# Substitutions in a minibinder designed against Treponema CinA

The starting design was a 67-residue, three-helix minibinder directed at competence/damage-inducible domain protein CinA from Treponema. Every structure was predicted, and every binding outcome was inferred from those structures without measurement.

Target sequence: MFQQIQCIFDELKRRRLFLVTAESLTGGLIAKHITDIPGASDIFWGGWVTYSAEAKHHLLNVPAEILEHFGVVSIETAAAMAKGALTVASASSGRQGYALAVTGLAGPSGGTPQLPVGTVCIACAGNEYISFTHSEKYLFSGTRDTIREQTYQAAMQMLWQQLKENLESLKASVFRDS

Starting design: VPRFETQEEALRALREIAAKYRRRLADGGLSPEARRYARRKFGQAIFLIRFIEDRNMTDEEVREFFR

Backbone model:
Amino acid sequence: MFQQIQCIFDELKRRRLFLVTAESLTGGLIAKHITDIPGASDIFWGGWVTYSAEAKHHLLNVPAEILEHFGVVSIETAAAMAKGALTVASASSGRQGYALAVTGLAGPSGGTPQLPVGTVCIACAGNEYISFTHSEKYLFSGTRDTIREQTYQAAMQMLWQQLKENLESLKASVFRDS
Amino acid sequence: VPRFETQEEALRALREIAAKYRRRLADGGLSPEARRYARRKFGQAIFLIRFIEDRNMTDEEVREFFR
Repeated sequence: MFQQIQCIFDELKRRRLFLVTAESLTGGLIAKHITDIPGASDIFWGGWVTYSAEAKHHLLNVPAEILEHFGVVSIETAAAMAKGALTVASASSGRQGYALAVTGLAGPSGGTPQLPVGTVCIACAGNEYISFTHSEKYLFSGTRDTIREQTYQAAMQMLWQQLKENLESLKASVFRDS
Repeated sequence: VPRFETQEEALRALREIAAKYRRRLADGGLSPEARRYARRKFGQAIFLIRFIEDRNMTDEEVREFFR
């Protein structure tokens, strides 16, 4: 895991890409892990902890319709959070990058049969060459703290996978019809 | 994706793609759709040229990158 985060940092730095975060249930844990690495300012633009629906709407431009129809814990809301964070960071910096967004139920209370404690939606959005958003729903077990940590690890794994897939897609596209 | 044995080979191929679409964009007779396509192809080639050059990829690294 430590090797993976360093690989992610090195790759973002080489491609001159930023990383931005939009957290909810994790309370800043993802940003904390990112900033633990010396040199994080080379790639980390910053992020938000949008803990309420109002914060998601007002700070990240998550559409009210998405929050109303799908709720704050949904793949749709996570995707909108990631898109919003990516848009702000790109507009602010004039650069391309990746966004990670997380929203979920860390517990110990607040779950339902449809959304039990440990339900977490994670999204990754990027605009390096091809704009995309990918989101997934997870069910993690454990305590509040371990659910938040699993969220961090799954988010970084998703980012790593998207970094690799995006580059392969670019290679294929540039030589198509040439 | 073509295979390349050296950095020089890969850069030459990418520069040819970039030159092709730079010329199409300069020609002025493109539909809006054709212009968007040409801009995309040009940008793709330029991105990969920079990716290779900024890393100063060795021939071995180029071979692996384009396997």

The binder's second helix lay against target Leu167, Leu170 and Val174, near the C-terminus, and also reached target Glu11, Arg14, Arg15 and Arg16 and the loop bearing Glu128 and Tyr129. Both ends of the binder and its first helix gathered around target Phe175. Each mutant was built from, and compared with, the best design so far, termed the reference.

## Arg40→Met/Phe51→Tyr/Arg55→Tyr

Binder Arg40 had rested on target Tyr129, and Phe51 on target Arg15 and Leu167. Binder Arg55 had formed a salt bridge with target Glu11 while lying near Arg14 and Arg15. The triple substitution boosted predicted affinity, and this mutant became the reference.

Tyr51 hydrogen-bonded to target Glu11 and packed against Glu11, Arg14 and Arg15. Tyr55 lay on target Arg14, and Met40 grazed target Ser173. The new hydrogen bond and reduced charge repulsion may both have helped, although their effects were not separated here.

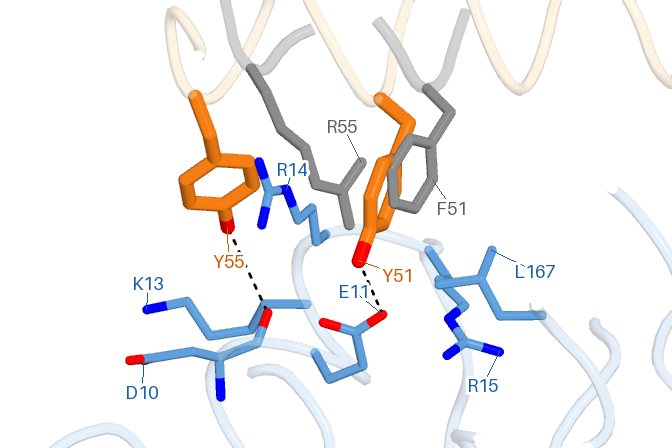
Phe51→Tyr and Arg55→Tyr near target Glu11, Arg14 and Arg15, with old side chains gray, new ones orange and target residues blue. Each close-up shows one of several predicted models, with close polar atoms joined by dashes; the description keeps to bonds found in a majority of the models.

## Phe47→Asn/Phe65→Glu

Binder Phe47 had contacted target Arg15 and Leu170, and Phe65 had covered target Leu167 and Lys171. The mutant looked like a worse binder than the reference in the prediction.

Asn47 touched target Tyr129 instead. Glu65 formed a salt bridge with target Lys171 but left Leu167 and sat near the like-charged Glu168. The ion pair probably could not repay the lost nonpolar packing.

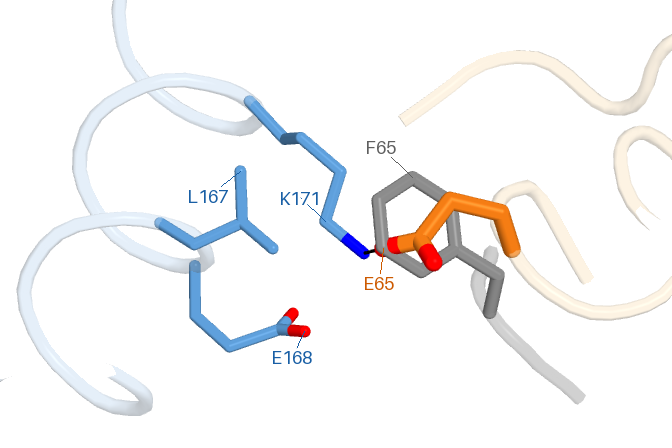
Phe65→Glu beside target Leu167, Glu168 and Lys171.

## Leu14→Ala/Tyr55→Arg

Binder Leu14 had packed against target Val174 and Phe175, and Tyr55 against target Arg14. The mutant was predicted to associate less readily than the reference.

Ala14 hardly reached target Phe175, while Arg55 regained the salt bridge to target Glu11 along with its unfavorable proximity to Arg14. Thinner hydrophobic packing was a plausible cause, but neither substitution was isolated.

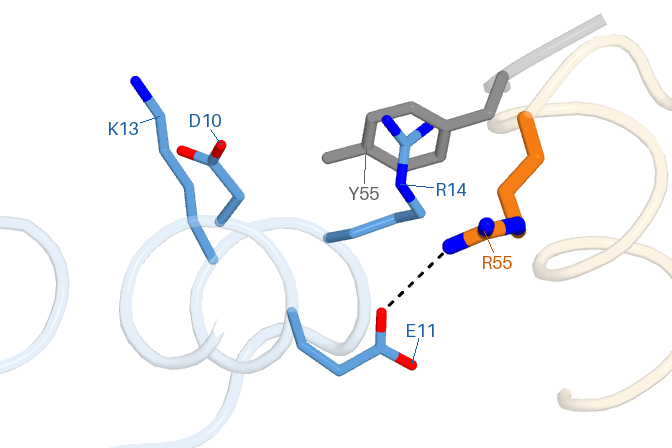
Tyr55→Arg beside target Glu11 and Arg14.

## Tyr51→Phe

Binder Tyr51 had hydrogen-bonded to target Glu11 and leaned on Glu11, Arg14 and Arg15. This substitution severely compromised predicted affinity.

Phe51 retained only the contact with target Arg15. Because the side chains differ by just a hydroxyl, its bond to target Glu11 probably anchored the ring among these charged residues.

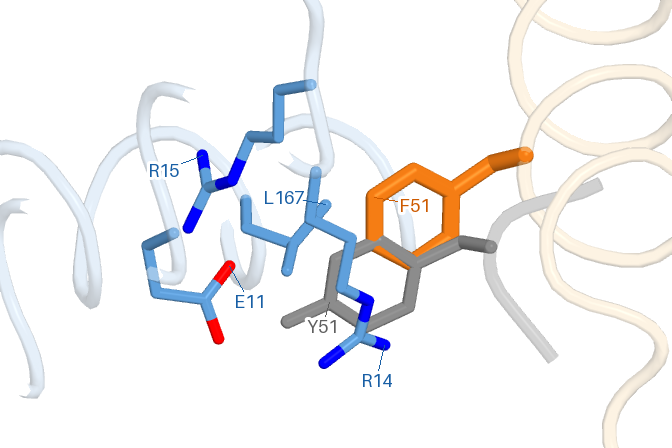
Tyr51→Phe among target Glu11, Arg14, Arg15 and Leu167.

## Pro2→Lys/Tyr51→His/Asp54→Glu

Binder Pro2 had rested on target Phe175, Tyr51 had bonded to target Glu11, and Asp54 had brushed target Arg16. As modelled, the mutant looked like a far worse binder than the reference.

Lys2 still contacted target Phe175, and Glu54 made only glancing contacts. His51, like phenylalanine, kept only target Arg15. Histidine may have been too short to reach Glu11, though the other substitutions could have contributed.

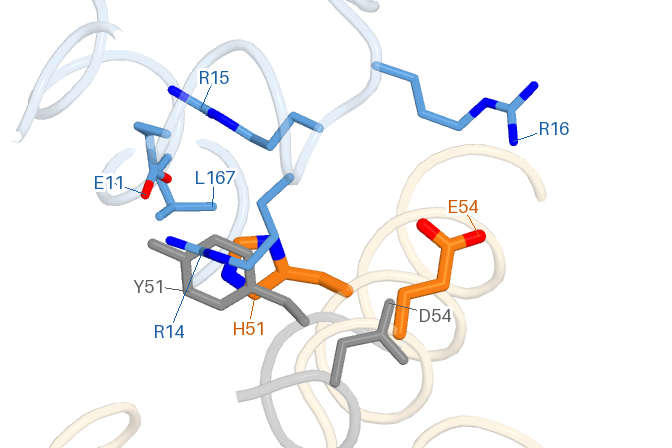
Tyr51→His and Asp54→Glu near target Glu11, Arg14, Arg15 and Arg16.

## Phe47→Tyr/Asp54→Gln

Binder Phe47 had lain against target Arg15 and Leu170, with Asp54 just touching target Arg16. The computed association was weaker than that of the reference.

Tyr47 hydrogen-bonded to target Glu128 and kept Leu170 but left Arg15, while Gln54 hydrogen-bonded to target Arg16. The contacts did not clearly explain the decline; exposed hydrogen bonds may simply have gained little over bonds to water.

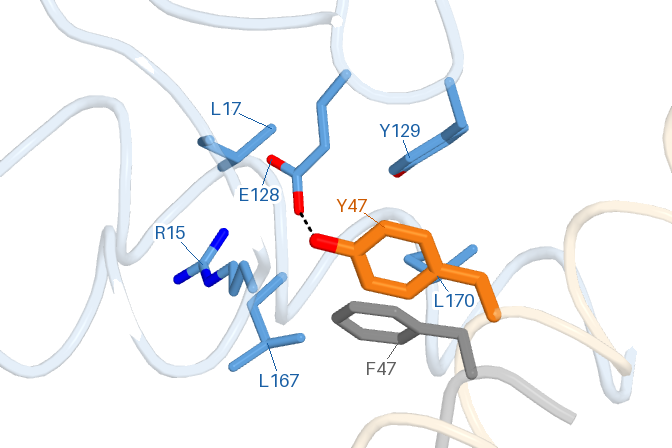
Phe47→Tyr near target Arg15, Glu128, Tyr129 and Leu170.

## Phe65→Tyr

Binder Phe65 had packed on target Leu167 and Lys171, with a backbone hydrogen bond to the latter. The substitution reduced predicted affinity.

Tyr65 preserved all these interactions, so the contacts left the result unexplained. Its hydroxyl gained no target partner and may have been costly to shield from water.

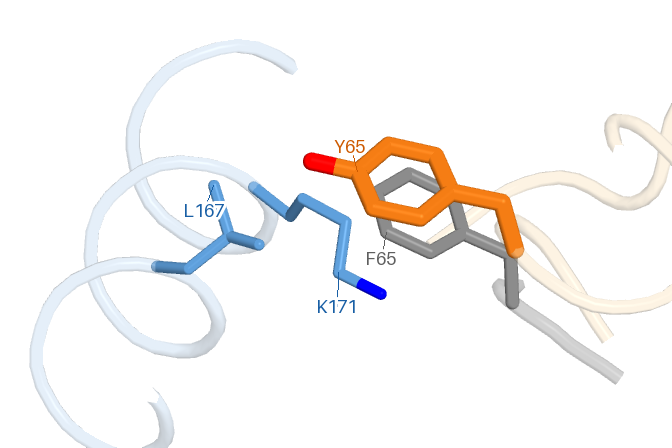
Phe65→Tyr against target Leu167 and Lys171.

## Tyr37→His/Leu48→Val/Arg50→Tyr

Binder Tyr37 had hydrogen-bonded to target Asp177, Leu48 had contacted target Leu170, Lys171 and Val174, and Arg50 had lain against target Arg16. The mutant appeared to be a much poorer binder than the reference in the model.

His37 bonded to the backbone of target Ser178, and Tyr50 skimmed target Arg14 and Arg16. Val48 reached only target Leu170. Shortening this central side chain may have outweighed any relief of repulsion at position 50.

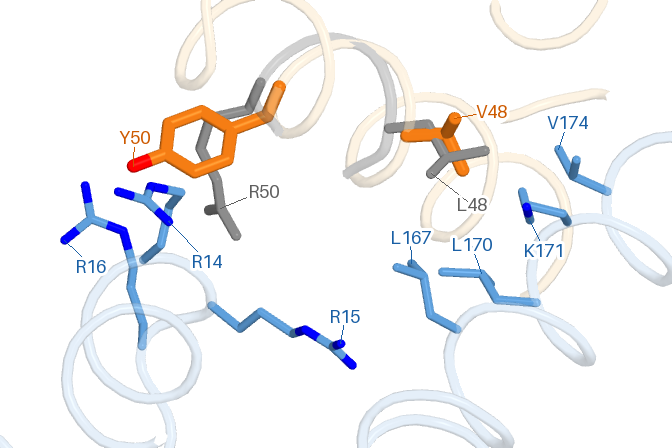
Leu48→Val and Arg50→Tyr near target Arg16, Leu170, Lys171 and Val174.

## Leu48→Met/Asp54→Glu/Phe66→Glu

Binder Leu48 had spanned target Leu170, Lys171 and Val174, Asp54 had grazed target Arg16, and Phe66 had packed on target Lys171 and Phe175. The mutant was expected to associate far less readily than the reference.

Glu54 gained a salt bridge to target Arg16, but Glu66 scarcely touched target Lys171 and lost Phe175. Met48, like valine, retained only target Leu170, suggesting that shape mattered there as well as length. Either packing loss could have been responsible.

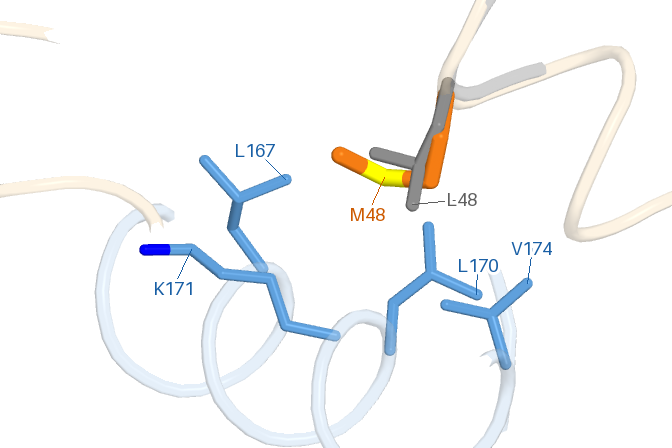
Leu48→Met beside target Leu170, Lys171 and Val174.

## Lys41→Val/Phe65→Asp/Phe66→Trp

Binder Lys41 had hydrogen-bonded to the backbone of target Ser173, Val174 and Arg176. Binder Phe65 and Phe66 had both contacted target Lys171, as well as Leu167 and Phe175, respectively. Together, the substitutions compromised predicted affinity.

Val41 lost those hydrogen bonds, Asp65 exchanged packing for a salt bridge to target Lys171 near Glu168, and Trp66 kept its predecessor's partners. Losing the lysine, well placed to cap the end of the target helix, was one likely cost, and uncovering target Leu167 another.

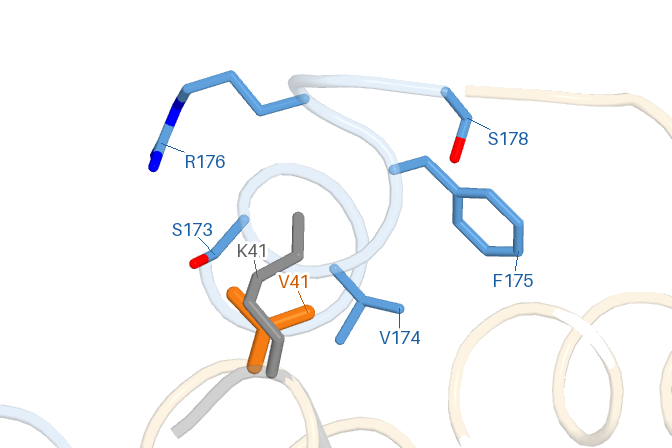
Lys41→Val beside target Ser173, Val174 and Arg176.

## Tyr37→Leu

Binder Tyr37 had hydrogen-bonded to target Asp177. The mutant looked like neither a better nor a worse binder than the reference in the prediction, and was not retained.

Leu37 made no stable target contact, and binder Lys20 lost its bond to the backbone of target Asp177. Bonds to this terminal residue apparently contributed little.

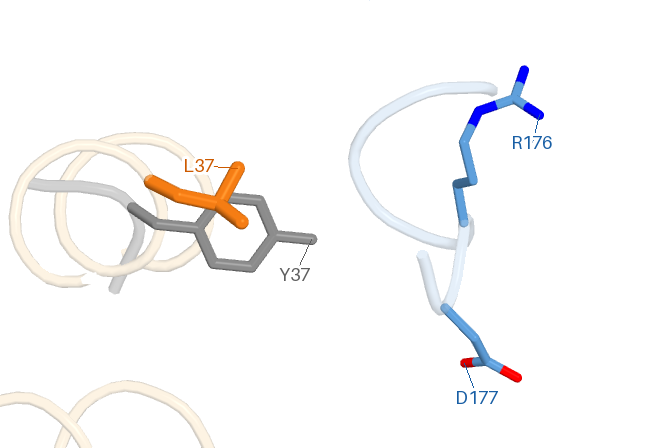
Tyr37→Leu near target Arg176 and Asp177.

## Lys20→Arg

Binder Lys20 had hydrogen-bonded to the backbone of target Asp177. The mutant was predicted to associate about as readily as the reference, which remained unchanged.

Arg20 only brushed target Asp177, again suggesting that this peripheral bond was dispensable.

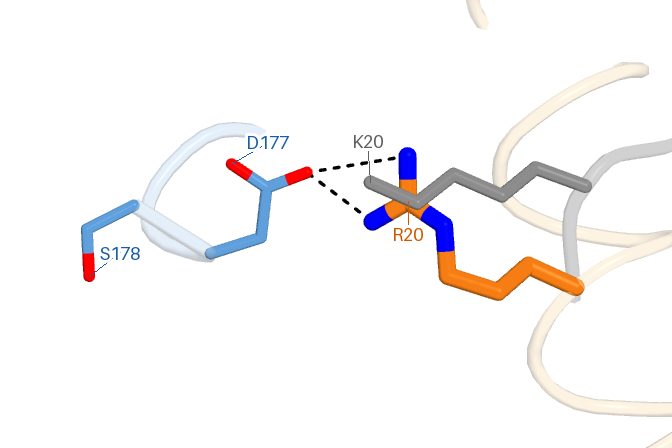
Lys20→Arg near target Asp177 and Ser178.

## Gln44→Met

Binder Gln44 had packed on target Leu170 and Val174 and hydrogen-bonded to Ser173 and the Val174 backbone. The substitution raised predicted affinity, and the mutant became the reference.

Met44 gave up the hydrogen bonds but packed against target Tyr129, Ile130, Leu170, Ser173 and Val174. A flexible nonpolar chain probably suited this largely hydrophobic site better than an amide, which is costly to strip of water.

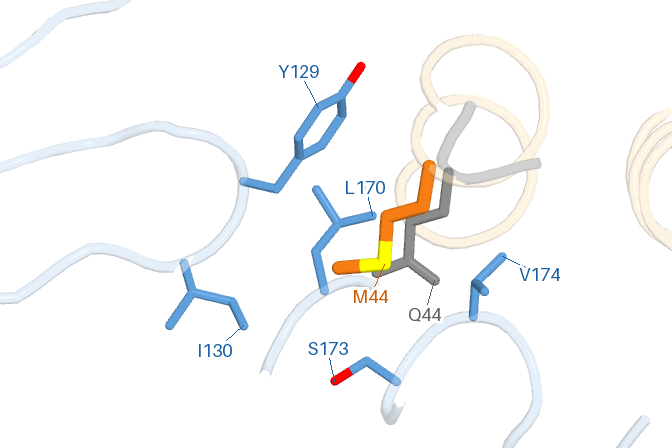
Gln44→Met among target Tyr129, Ile130, Leu170, Ser173 and Val174.

## Phe47→Met/Tyr55→Arg

Binder Phe47 now contacted target Arg15, Tyr129, Leu167 and Leu170, while Tyr55 packed on and hydrogen-bonded to target Arg14. In the model, the mutant looked like a better binder than the reference, and it was carried forward.

Met47 touched the same target residues and Glu128 only lightly, and Arg55 lay against the like-charged target Arg14. Binder Met40 gained packing on target Tyr129. These contacts did not readily explain the improvement, although methionine may have eased crowding beside binder Met44.

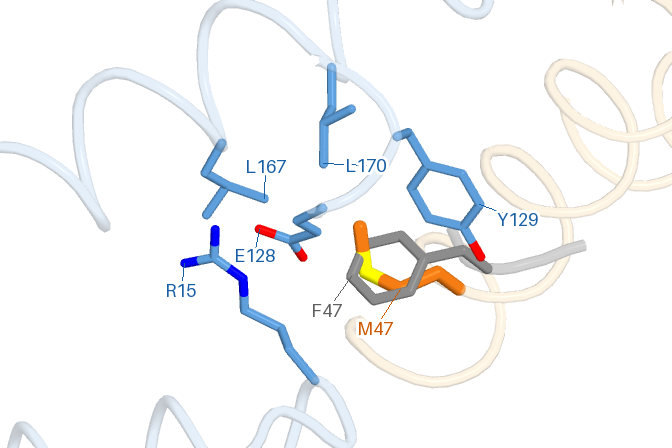
Phe47→Met among target Arg15, Glu128, Tyr129, Leu167 and Leu170.

## Pro2→Asn/Phe65→Leu

Binder Pro2 had packed on target Phe175, and Phe65 on target Leu167 and Lys171. The modelled mutant associated less readily than the reference.

Asn2 made no lasting contact, and neighboring Val1 lost its hold on target Lys171, Ala172 and Phe175. Leu65 kept target Lys171 but missed Leu167. Looser packing at either end of the binder could have accounted for the decline.

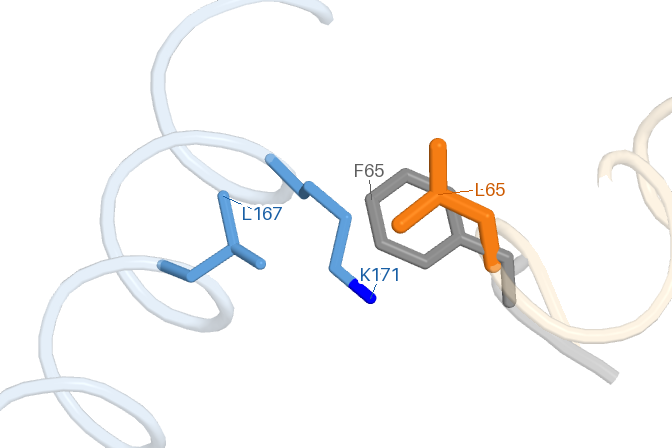
Phe65→Leu beside target Leu167 and Lys171.

## Gly43→Glu/Met44→Gln/Met47→Phe

The backbone of binder Gly43 had hydrogen-bonded to target Tyr129. Binder Met44 had packed between that tyrosine and target Leu170, Ser173 and Val174, with Met47 making light contacts nearby. The combination sharply lowered predicted affinity.

Glu43 had no steady partner, Gln44 again bonded to target Ser173, and Phe47 contacted target Arg15 and Leu170. These residues and binder Met40 all lost touch with target Tyr129. The mutant undid earlier favorable changes, so the added glutamate could not be singled out.

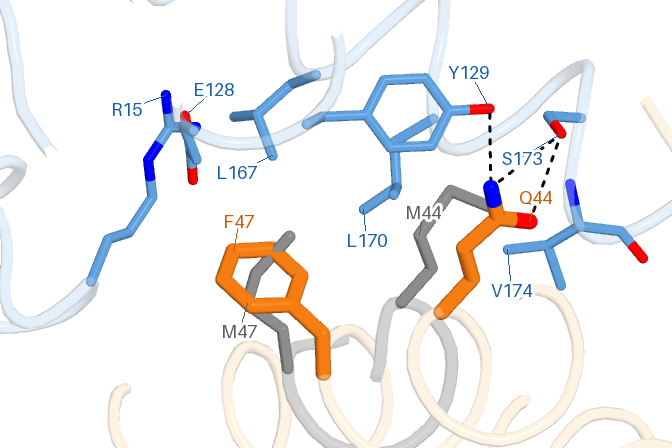
Met44→Gln and Met47→Phe near target Tyr129, Leu170, Ser173 and Val174.

## Leu14→Glu/Ile17→Tyr/Tyr21→Phe

Binder Leu14 and Ile17 had both packed on target Val174 and Phe175, while Tyr21 had grazed target Asp177. The mutant was predicted to be a far worse binder than the reference.

No reliable binding arrangement emerged, so new contacts could not be assigned. A charge and a bulky ring may have disrupted the hydrophobic patch or the binder's own fold.

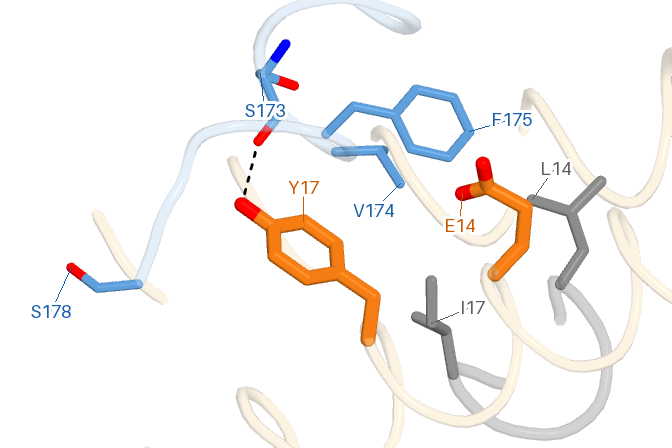
Leu14→Glu and Ile17→Tyr near target Val174 and Phe175.

## The final design and what the target favors

The best design was the Phe47→Met/Tyr55→Arg mutant, which differed from the start by Arg40→Met/Gln44→Met/Phe47→Met/Phe51→Tyr. It was predicted to bind far better than the starting design, with a confidently modelled interface.

Final design: VPRFETQEEALRALREIAAKYRRRLADGGLSPEARRYARMKFGMAIMLIRYIEDRNMTDEEVREFFR

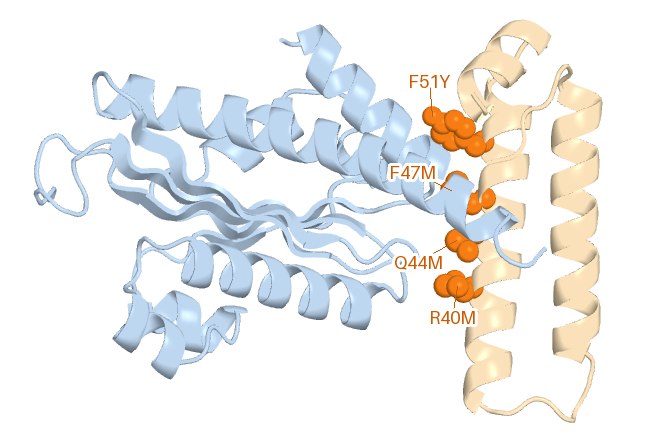
The whole final complex, with the target pale blue, the binder pale orange and side chains differing from the start as orange spheres.

The predictions favored a hydrophobic core with well-placed polar anchors. Single substitutions gave the clearest evidence: tyrosine at binder position 51 to reach target Glu11, methionine at 44 to pack between target Tyr129 and Val174, and phenylalanine rather than tyrosine at 65 over target Leu167 and Lys171.

Combined substitutions suggested keeping binder Leu48 against target Lys171 and Val174, the nonpolar Pro2, Leu14, Ile17 and Phe66 around target Phe175, and Lys41 for the target backbone. Binder Met40 and Met47 arrived in favorable combinations without being isolated, and position 55 showed no clear preference. Hydrogen bonds from binder positions 20 and 37 to target Asp177 appeared optional.

The predictions disfavored mutants that shortened hydrophobic side chains or placed acids at binder positions 14, 65 or 66. New salt bridges to target Arg16 or Lys171 did not rescue those that gave up nonpolar packing.